# Nanobody mutations against the DRBM domain of Ribonuclease 3-like protein 2

The target is the DRBM domain of Ribonuclease 3-like protein 2 from Arabidopsis thaliana.

Target sequence: EPIVTLDDLQKQPQPVSMLFKLCHKHKKRIDIKNWKDGNVSIAVIYLDDELLASGRAENKDIARLIAAKEALRKLSE

Starting nanobody, numbered sequentially rather than by an antibody scheme: QLQLVESGGGLVQAGGSMRLSCAASRNIRDLEVGWHRQAPGKQRELVAKILLHLPSYADSVKGRFTISRDNTKNTVYLQMNSLKVEDTAVYYCAARDMRTGEEYWGQGTQVTVSS

Predicted starting complex, target first:
């Protein structure tokens, strides 16, 4: 059973919050690490200590959003 | 511990092509892996890097170089096309664990572009 359903993807107004809520519900550890590479912010997301998704943007919050959207997509597969 | 071994370097004529390989001693799926280069008398510079399947390139090589990875072979490649004399440098493979910040570096491979 996928952690993220098609319904979940269609109802993602706050992808970071949704990712954490769904992973907690399914008893999965989720962690986001943030790095800077010059003027670019990088967000990386780990699920149970394995790299799941990443996002890059000048704005840190946008980088986290991009990474969270990718993570939700991968968990729906 | 991670060991990185570069190969594929050598001498090539300007306008030519060359592919560098970086073989890793273990699975690198969760790492950011990339290529840096250092020409004589110059600072080492980033050429290209890839995290998951998302590449990033220095402006000087964009459109000419392509980075890719084959996780089943624990190998990252740098395809270099339309080579210029200015691309002459020692090319280093490097990897970074994005969770911890730990970095690993190869020994480098020489690329020489002759006119």
């Amino acid at each position: 059973e996928p952690i993220v359903t098609l319904d979940d993807l269609q109802k993602q107004p706050q992808p970071v919050s949704m990712l954490f809520k769904l992973c907690h519900k399914h008893k999965k550890r989720i962690d986001i690490k943030n790095w800077k590479d010059g003027n670019v912010s990088i967000a990386v997301i780990y699920l149970d200590d394995e790299l799941l998704a990443s996002g890059r943007a000048e704005n840190k919050d946008i980088a986290r959003l991009i990474a969270a959207k990718e993570a939700l997509r991968k968990l729906s597969e | 511990q991670l060991q990185l071994v570069e190969s594929g370097g050598g001498l090539v004529q300007a306008g030519g092509s060359m592919r560098l390989s970086c073989a890793a001693s273990r699975n690198i799926r969760d790492l950011e892996v990339g290529w840096h280069r250092q020409a004589p008398g110059k600072q080492r510079e980033l050429v290209a890097k890839i995290l998951l399947h998302l590449p990033s390139y220095a402006d000087s090589v964009k459109g000419r170089f392509t980075i890719s990875r084959d996780n089943t072979k624990n190998t990252v490649y740098l395809q270099m096309n339309s080579l210029k004399v200015e691309d002459t440098a020692v090319y280093y493979c490097a990897a970074r664990d994005m969770r911890t910040g730990e970095e690993y570096w190869g020994q480098g491979t020489q690329v020489t572009v002759s006119s």

All structures and binding effects described here come from computed models of the complex, not from measurements.

## Step 1: p.Leu52Phe + p.Leu54Tyr

The CDR2 pair p.Leu52Phe + p.Leu54Tyr is predicted to weaken binding relative to the starting nanobody, which remains the template for further mutation. Binder Leu52 rests against target Leu51 and Ala53, while binder Leu54 only grazes target Ser54. With both rings in place, the nanobody cannot be positioned reliably. The added bulk may fit poorly against this target strand, though neither mutation is tested alone.

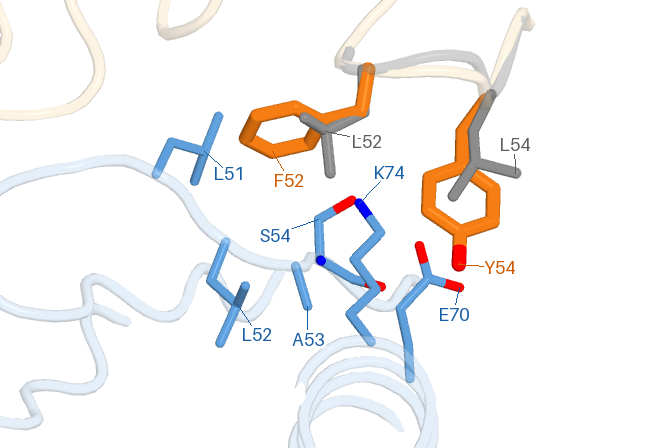
p.Leu52Phe + p.Leu54Tyr laid onto the template's pose, with old side chains gray, new ones orange and target residues, including Leu51, Ala53 and Ser54, blue. These views use one predicted model apiece and draw its polar contacts as dashes; some don't hold up in repeat predictions, and the text doesn't count them.

## Step 2: p.Met98His

In CDR3, p.Met98His comes out behind in the prediction and is set aside. Binder Met98 makes a backbone hydrogen bond to target Trp35 and lies against target Trp35, Ile42 and Val44. The variant's binding mode is uncertain. In this template, a flexible, nonpolar methionine may cover that hydrophobic patch better than a polar ring does.

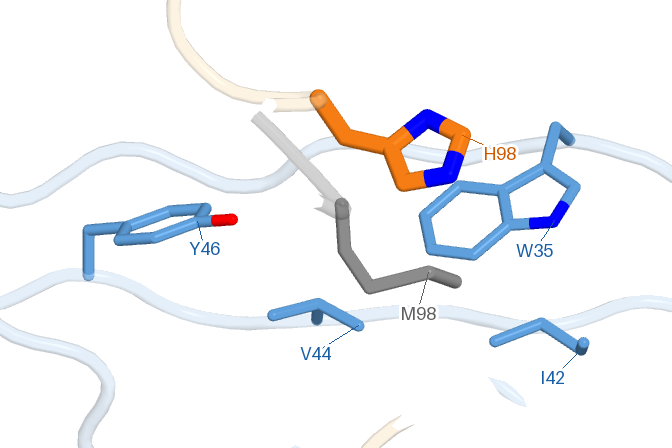
p.Met98His beside target Trp35, Ile42, Val44 and Tyr46.

## Step 3: p.Arg99Lys + p.Gly101Thr

Combining p.Arg99Lys + p.Gly101Thr in CDR3 is expected to hurt, so the template stays. Binder Arg99 leans on target Tyr46, forms a backbone hydrogen bond with it and also bonds to the backbone of target Asp49. Binder Gly101 just brushes target Trp35. No dependable contacts emerge for the variant. Lysine keeps the charge but lacks arginine's flat, hydrogen-bonding guanidinium group, which could matter, as could the extra bulk of threonine.

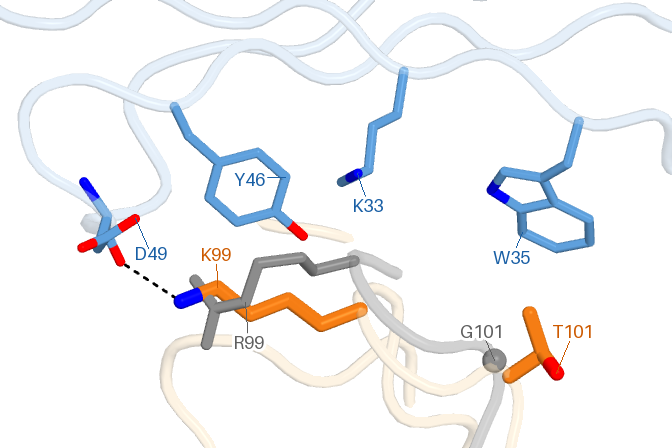
p.Arg99Lys + p.Gly101Thr with target Lys33, Trp35, Tyr46 and Asp49.

## Step 4: p.Gly101Ile

On its own, p.Gly101Ile is computed to be unfavorable and is dropped. The CDR3 glycine has only marginal contact with target Trp35, and the isoleucine variant has no clear placement, so the contacts explain little. The loop may need glycine's small size or backbone freedom.

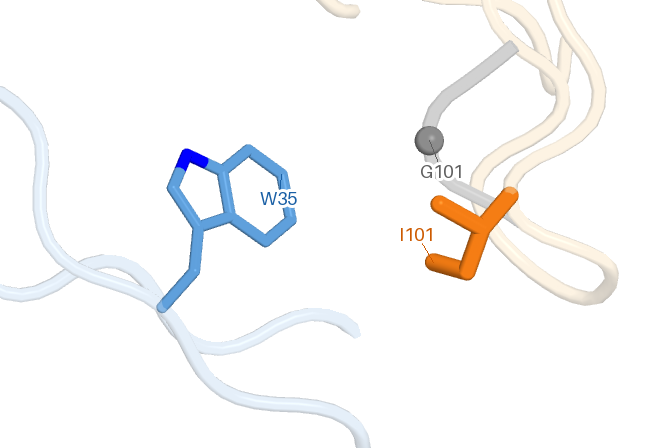
p.Gly101Ile next to target Trp35.

## Step 5: p.Pro55Ile

The CDR2 mutation p.Pro55Ile is predicted to strengthen binding and enters the template. Binder Pro55 has no consistent target contact, whereas Ile55 forms a backbone hydrogen bond to target Arg56. Proline lacks an amide hydrogen and restricts the main chain, so its removal may matter more than the side chain that replaces it.

The wider interface shifts too. Binder Leu54 settles against target Ser54 and Arg56, and binder Asp30 gains a hydrogen bond to the backbone of target Leu51. Binder Lys49 no longer sits near the like charge of target Arg56. In exchange, binder Glu32 loses its salt bridge to that arginine, and binder Leu51 loosens from target Ser54.

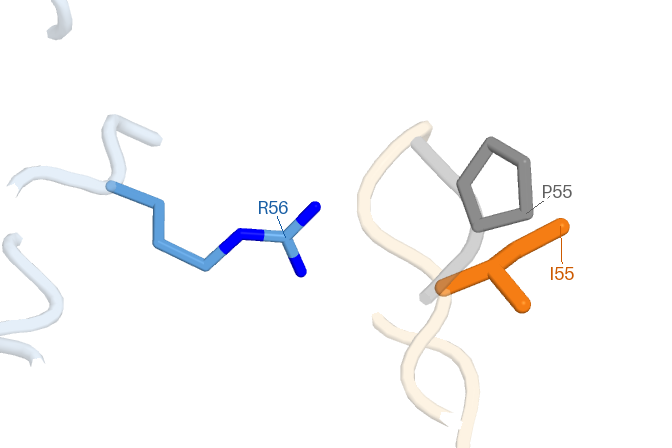
p.Pro55Ile alongside target Arg56.

## Step 6: p.Met98Tyr + p.Arg99Leu

The prediction puts p.Met98Tyr + p.Arg99Leu far behind the new template, and the pair is discarded. These CDR3 neighbors both engage the target: Met98 at target Trp35 and Val44, and Arg99 at target Tyr46 and Asp49. The variant yields no trustworthy arrangement. Leucine cannot make arginine's side-chain hydrogen bond and tyrosine may crowd the hydrophobic patch, but their effects cannot be separated.

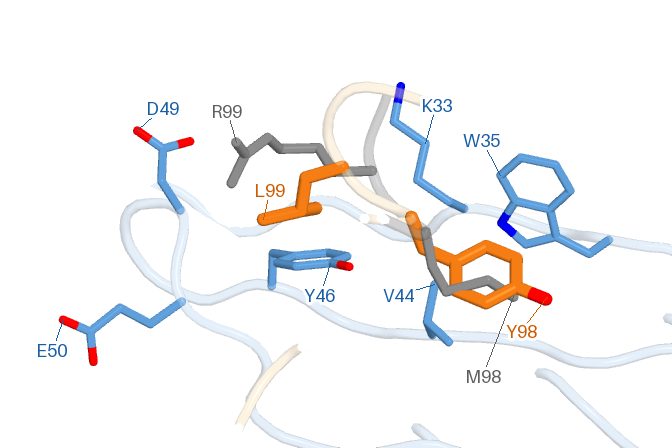
p.Met98Tyr + p.Arg99Leu overlaid on the template's pose near target Trp35, Val44, Tyr46 and Asp49.

## Step 7: p.His53Ala + p.Gly101Ala

Together, p.His53Ala + p.Gly101Ala are predicted to be severely damaging and are not kept. Binder His53 in CDR2 only skims target Glu70, as Gly101 in CDR3 does target Trp35, yet the variant cannot be placed with confidence. Such light contacts do not explain so large a loss; altered loop shape is one possibility.

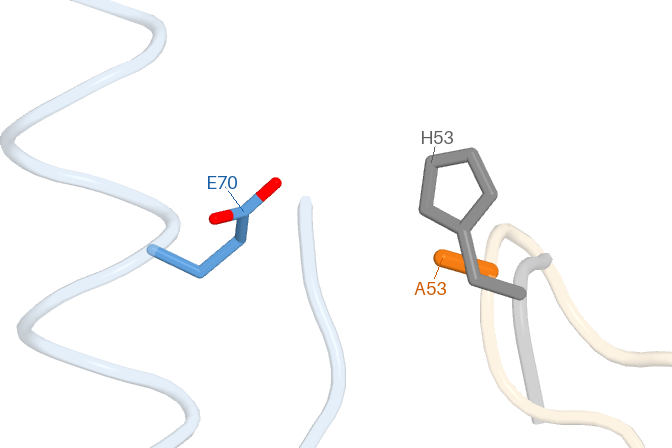
p.His53Ala near target Glu70.

## Step 8: p.Arg29Phe + p.Arg99Tyr

Binding is predicted to weaken with p.Arg29Phe + p.Arg99Tyr, leaving the template unchanged. Binder Arg29 in CDR1, paired with target Glu50 at the start, now makes only glancing contact with target Leu51. Binder Arg99 still holds target Tyr46 and Asp49. Where the aromatic replacements sit is unresolved, but removing two positive charges near an acidic stretch of the target is a plausible cost.

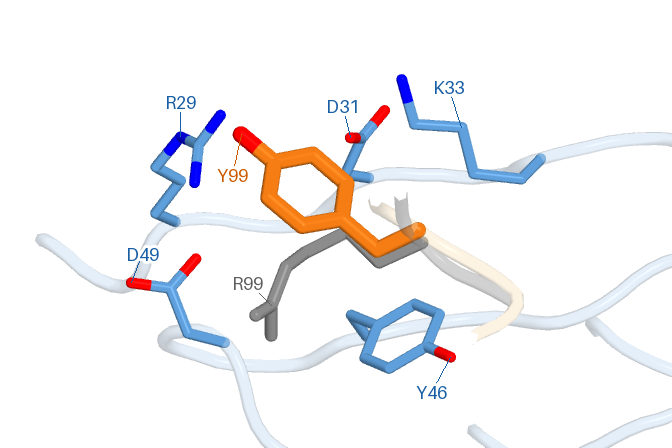
p.Arg99Tyr superimposed on the template's pose, with target Lys33, Tyr46 and Asp49.

## Step 9: p.Leu51Thr + p.Leu54Tyr

In CDR2, p.Leu51Thr + p.Leu54Tyr is computed to be strongly unfavorable and goes no further. Binder Leu51 lightly touches target Ile42, Val44, Leu51 and Ser54, while binder Leu54 lies along target Ser54, Gly55 and Arg56. The variant has no well-defined fit. Threonine brings polarity to a mostly nonpolar surface, and tyrosine may be too large against the strand. Binder Tyr54 also features in the step 1 setback, but neither step isolates it.

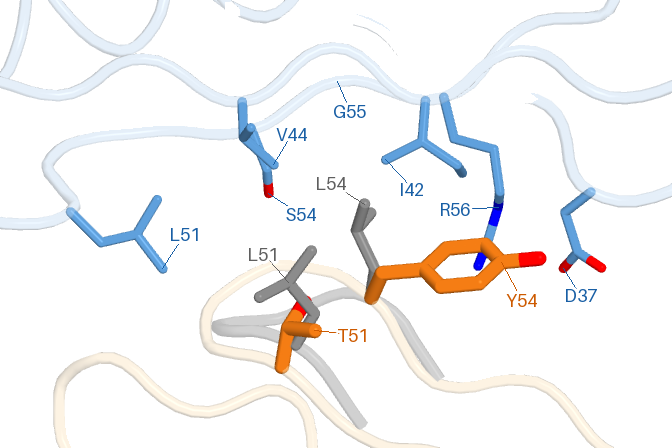
p.Leu51Thr + p.Leu54Tyr laid onto the template's pose by target Ile42, Val44, Leu51, Ser54, Gly55 and Arg56.

## Step 10: p.Arg99His

The single mutation p.Arg99His is expected to hurt greatly, so arginine stays. The template's CDR3 contacts with target Tyr46 and the Asp49 backbone give way to an uncertain complex. Histidine is shorter and mostly neutral, and probably cannot lie along the tyrosine while also reaching the aspartate's loop.

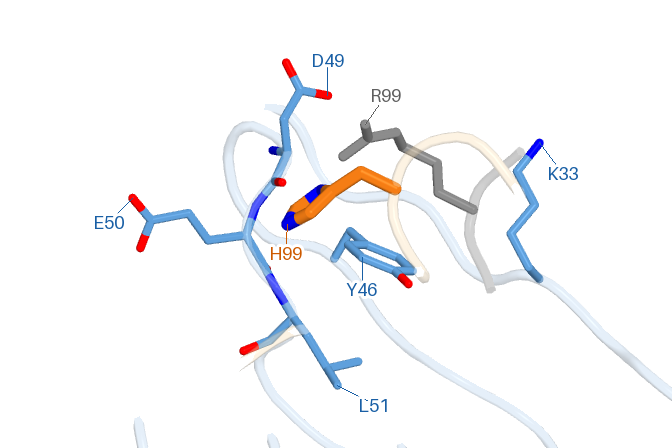
p.Arg99His overlaid on the template's pose beside target Tyr46, Asp49 and Glu50.

## Step 11: p.Asp30Asn + p.Leu51Ile

The conservative pair p.Asp30Asn + p.Leu51Ile comes out ahead in the prediction and is carried forward. In CDR1, binder Asp30 contacts target Leu51 and hydrogen-bonds to its backbone. Asn30 keeps both interactions, adding contact with target Glu50 and a backbone hydrogen bond to target Tyr46. In CDR2, binder Ile51 nestles against target Leu51, which the leucine only brushed.

Losing a negative charge beside target Glu50 may allow a closer approach, and isoleucine's branching may suit the nonpolar surface. Either or both could account for the gain.

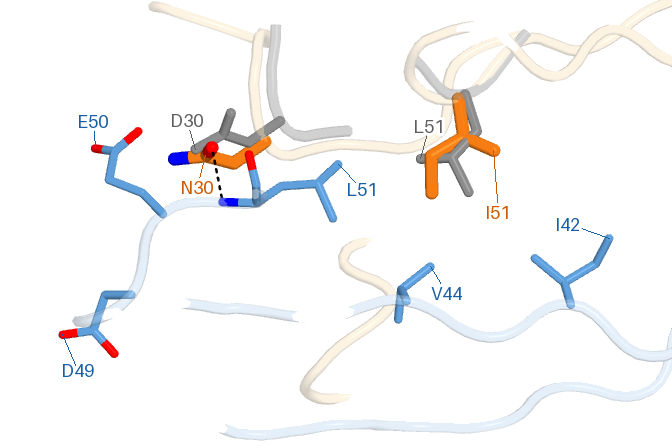
p.Asp30Asn + p.Leu51Ile with target Ile42, Val44, Asp49, Glu50 and Leu51.

## Step 12: p.Arg99His

On the updated template, p.Arg99His is again predicted to be highly damaging and is rejected. Binder Arg99 now forms a salt bridge with target Asp49 while retaining its hold on target Tyr46. The histidine variant finds no convincing position, which supports the inference that this site needs arginine's reach and charge.

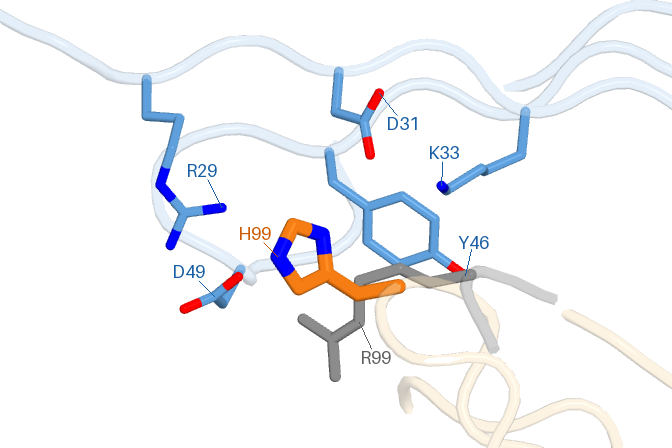
p.Arg99His near target Lys33, Tyr46 and Asp49.

## Step 13: p.Arg29Trp + p.Asp97Ser

With p.Arg29Trp + p.Asp97Ser, predicted binding weakens sharply, and the template stands. Binder Arg29 in CDR1 scarcely meets target Leu51, and binder Asp97 in CDR3 only grazes target Trp35 and Tyr46. The variant's placement is unreliable, and these contacts leave the loss unexplained. Tryptophan may be too bulky, or the aspartate may help shape CDR3.

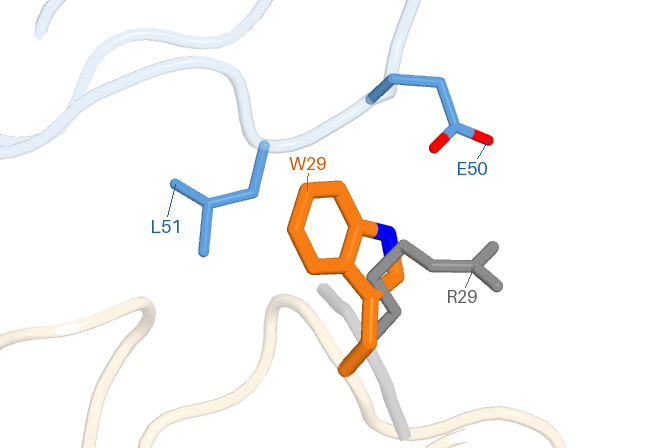
p.Arg29Trp superimposed on the template's pose next to target Glu50 and Leu51.

## Step 14: p.Asn30Trp + p.Met98Ile

The pair p.Asn30Trp + p.Met98Ile falls far behind in the prediction and is not adopted. Binder Asn30 fits against target Glu50 and Leu51, with hydrogen bonds to target Tyr46 and Leu51, while binder Met98 covers target Trp35 and Val44. The new side chains cannot be located with confidence. Tryptophan seems unlikely to reproduce asparagine's compact polar fit, although isoleucine in CDR3 may share the blame.

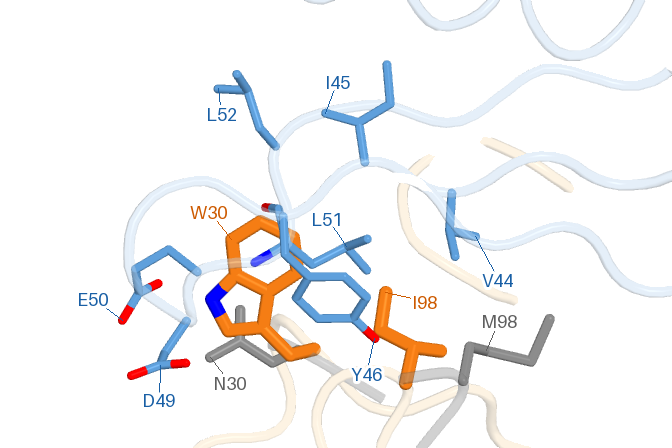
p.Asn30Trp + p.Met98Ile laid onto the template's pose near target Val44, Tyr46, Glu50 and Leu51.

## Step 15: p.Met98His

Applied to the current template, p.Met98His is expected to help and is retained. Binder His98 stays against target Trp35 but lacks methionine's backbone hydrogen bond to it and its contact with target Val44. Binder Ile51 now reaches both Trp35 and Val44, and binder Asn30 gains a hydrogen bond to the backbone of target Asp49. Meanwhile, binder Leu54 draws away from target Gly55, binder Arg96 from target Trp35, and binder Arg99 loses its backbone hydrogen bond to target Tyr46.

The same mutation is unfavorable in step 2, where the template lacks p.Pro55Ile, p.Asp30Asn and p.Leu51Ile. One reading is that binder Ile51 can take over the hydrophobic surface that methionine vacates.

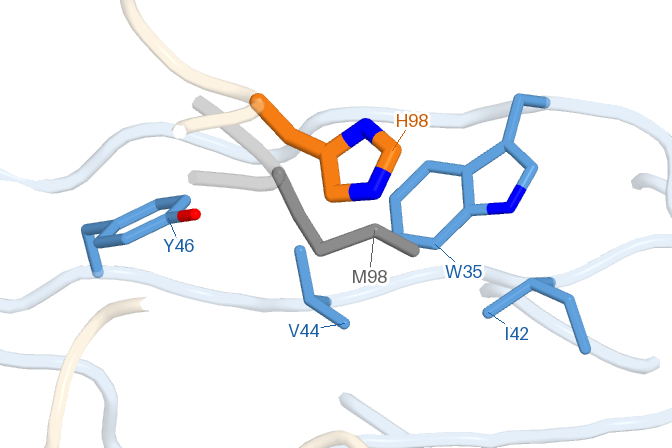
p.Met98His with target Trp35, Ile42, Val44 and Tyr46.

## Step 16: p.Ile55Tyr + p.Ser56Thr

In CDR2, p.Ile55Tyr + p.Ser56Thr is computed to be favorable and joins the template. Binder Tyr55 preserves isoleucine's backbone hydrogen bond to target Arg56. Binder Ser56 hydrogen-bonds to target Asp37, whereas Thr56 only skims target Asp37 and Arg56. Elsewhere, binder Arg29 regains its salt bridge with target Glu50. The local contacts do not explain the gain, which may reflect a shift in how the nanobody sits.

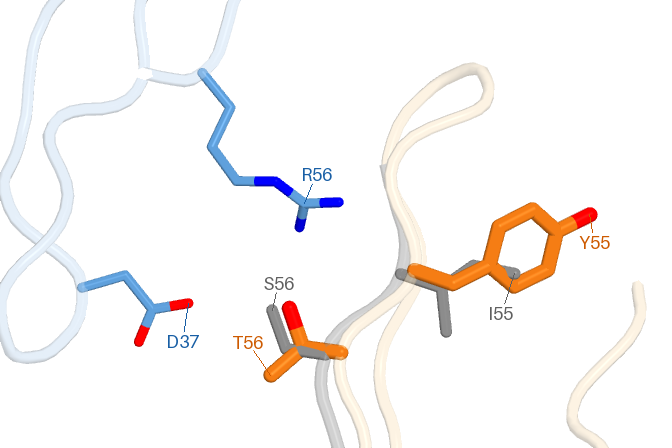
p.Ile55Tyr + p.Ser56Thr beside target Asp37 and Arg56.

## The resulting nanobody

The best design carries p.Asp30Asn + p.Leu51Ile + p.Pro55Tyr + p.Ser56Thr + p.Met98His. It comes out far ahead of the start in the prediction, with a confidently modelled interface.

Final sequence: QLQLVESGGGLVQAGGSMRLSCAASRNIRNLEVGWHRQAPGKQRELVAKIILHLYTYADSVKGRFTISRDNTKNTVYLQMNSLKVEDTAVYYCAARDHRTGEEYWGQGTQVTVSS

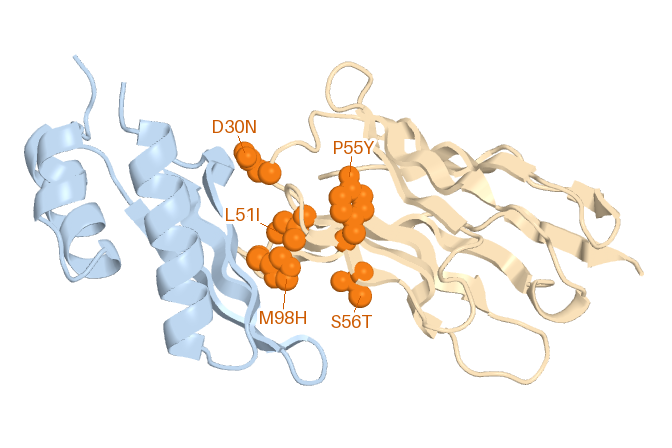
The whole final complex, with the target pale blue, the binder pale orange and side chains that differ from the start as orange spheres.

## What this target wants from a binder

The predictions favor moderately sized aliphatic side chains on the target's strands. Binder Ile51 covers target Trp35, Val44 and Leu51; binder Leu52 meets target Leu51, Ala53 and Ser54; and binder Leu54 lies against target Ile42, Ser54 and Arg56. Positive charges complement the acidic residues, with binder Arg29, Lys49 and Arg99 pairing with target Glu50, Asp37 and Asp49, respectively. Arg99 has the strongest support, since every variant replacing it is predicted to fare worse.

The models also favor backbone hydrogen bonding, through a small, neutral, polar residue at binder position 30 and a non-proline residue, such as isoleucine or tyrosine, at 55. Binder position 98 should contact target Trp35, with histidine preferred over methionine only after the changes at 30, 51 and 55.

The predictions argue against enlarging binder Gly101. Less firmly, because the evidence comes from paired mutations, they disfavor aromatic residues at binder positions 29, 30, 52 and 54, threonine at 51, tyrosine or isoleucine at 98, and replacing His53 or Asp97. Light contact with this target does not mean a binder residue is free to change.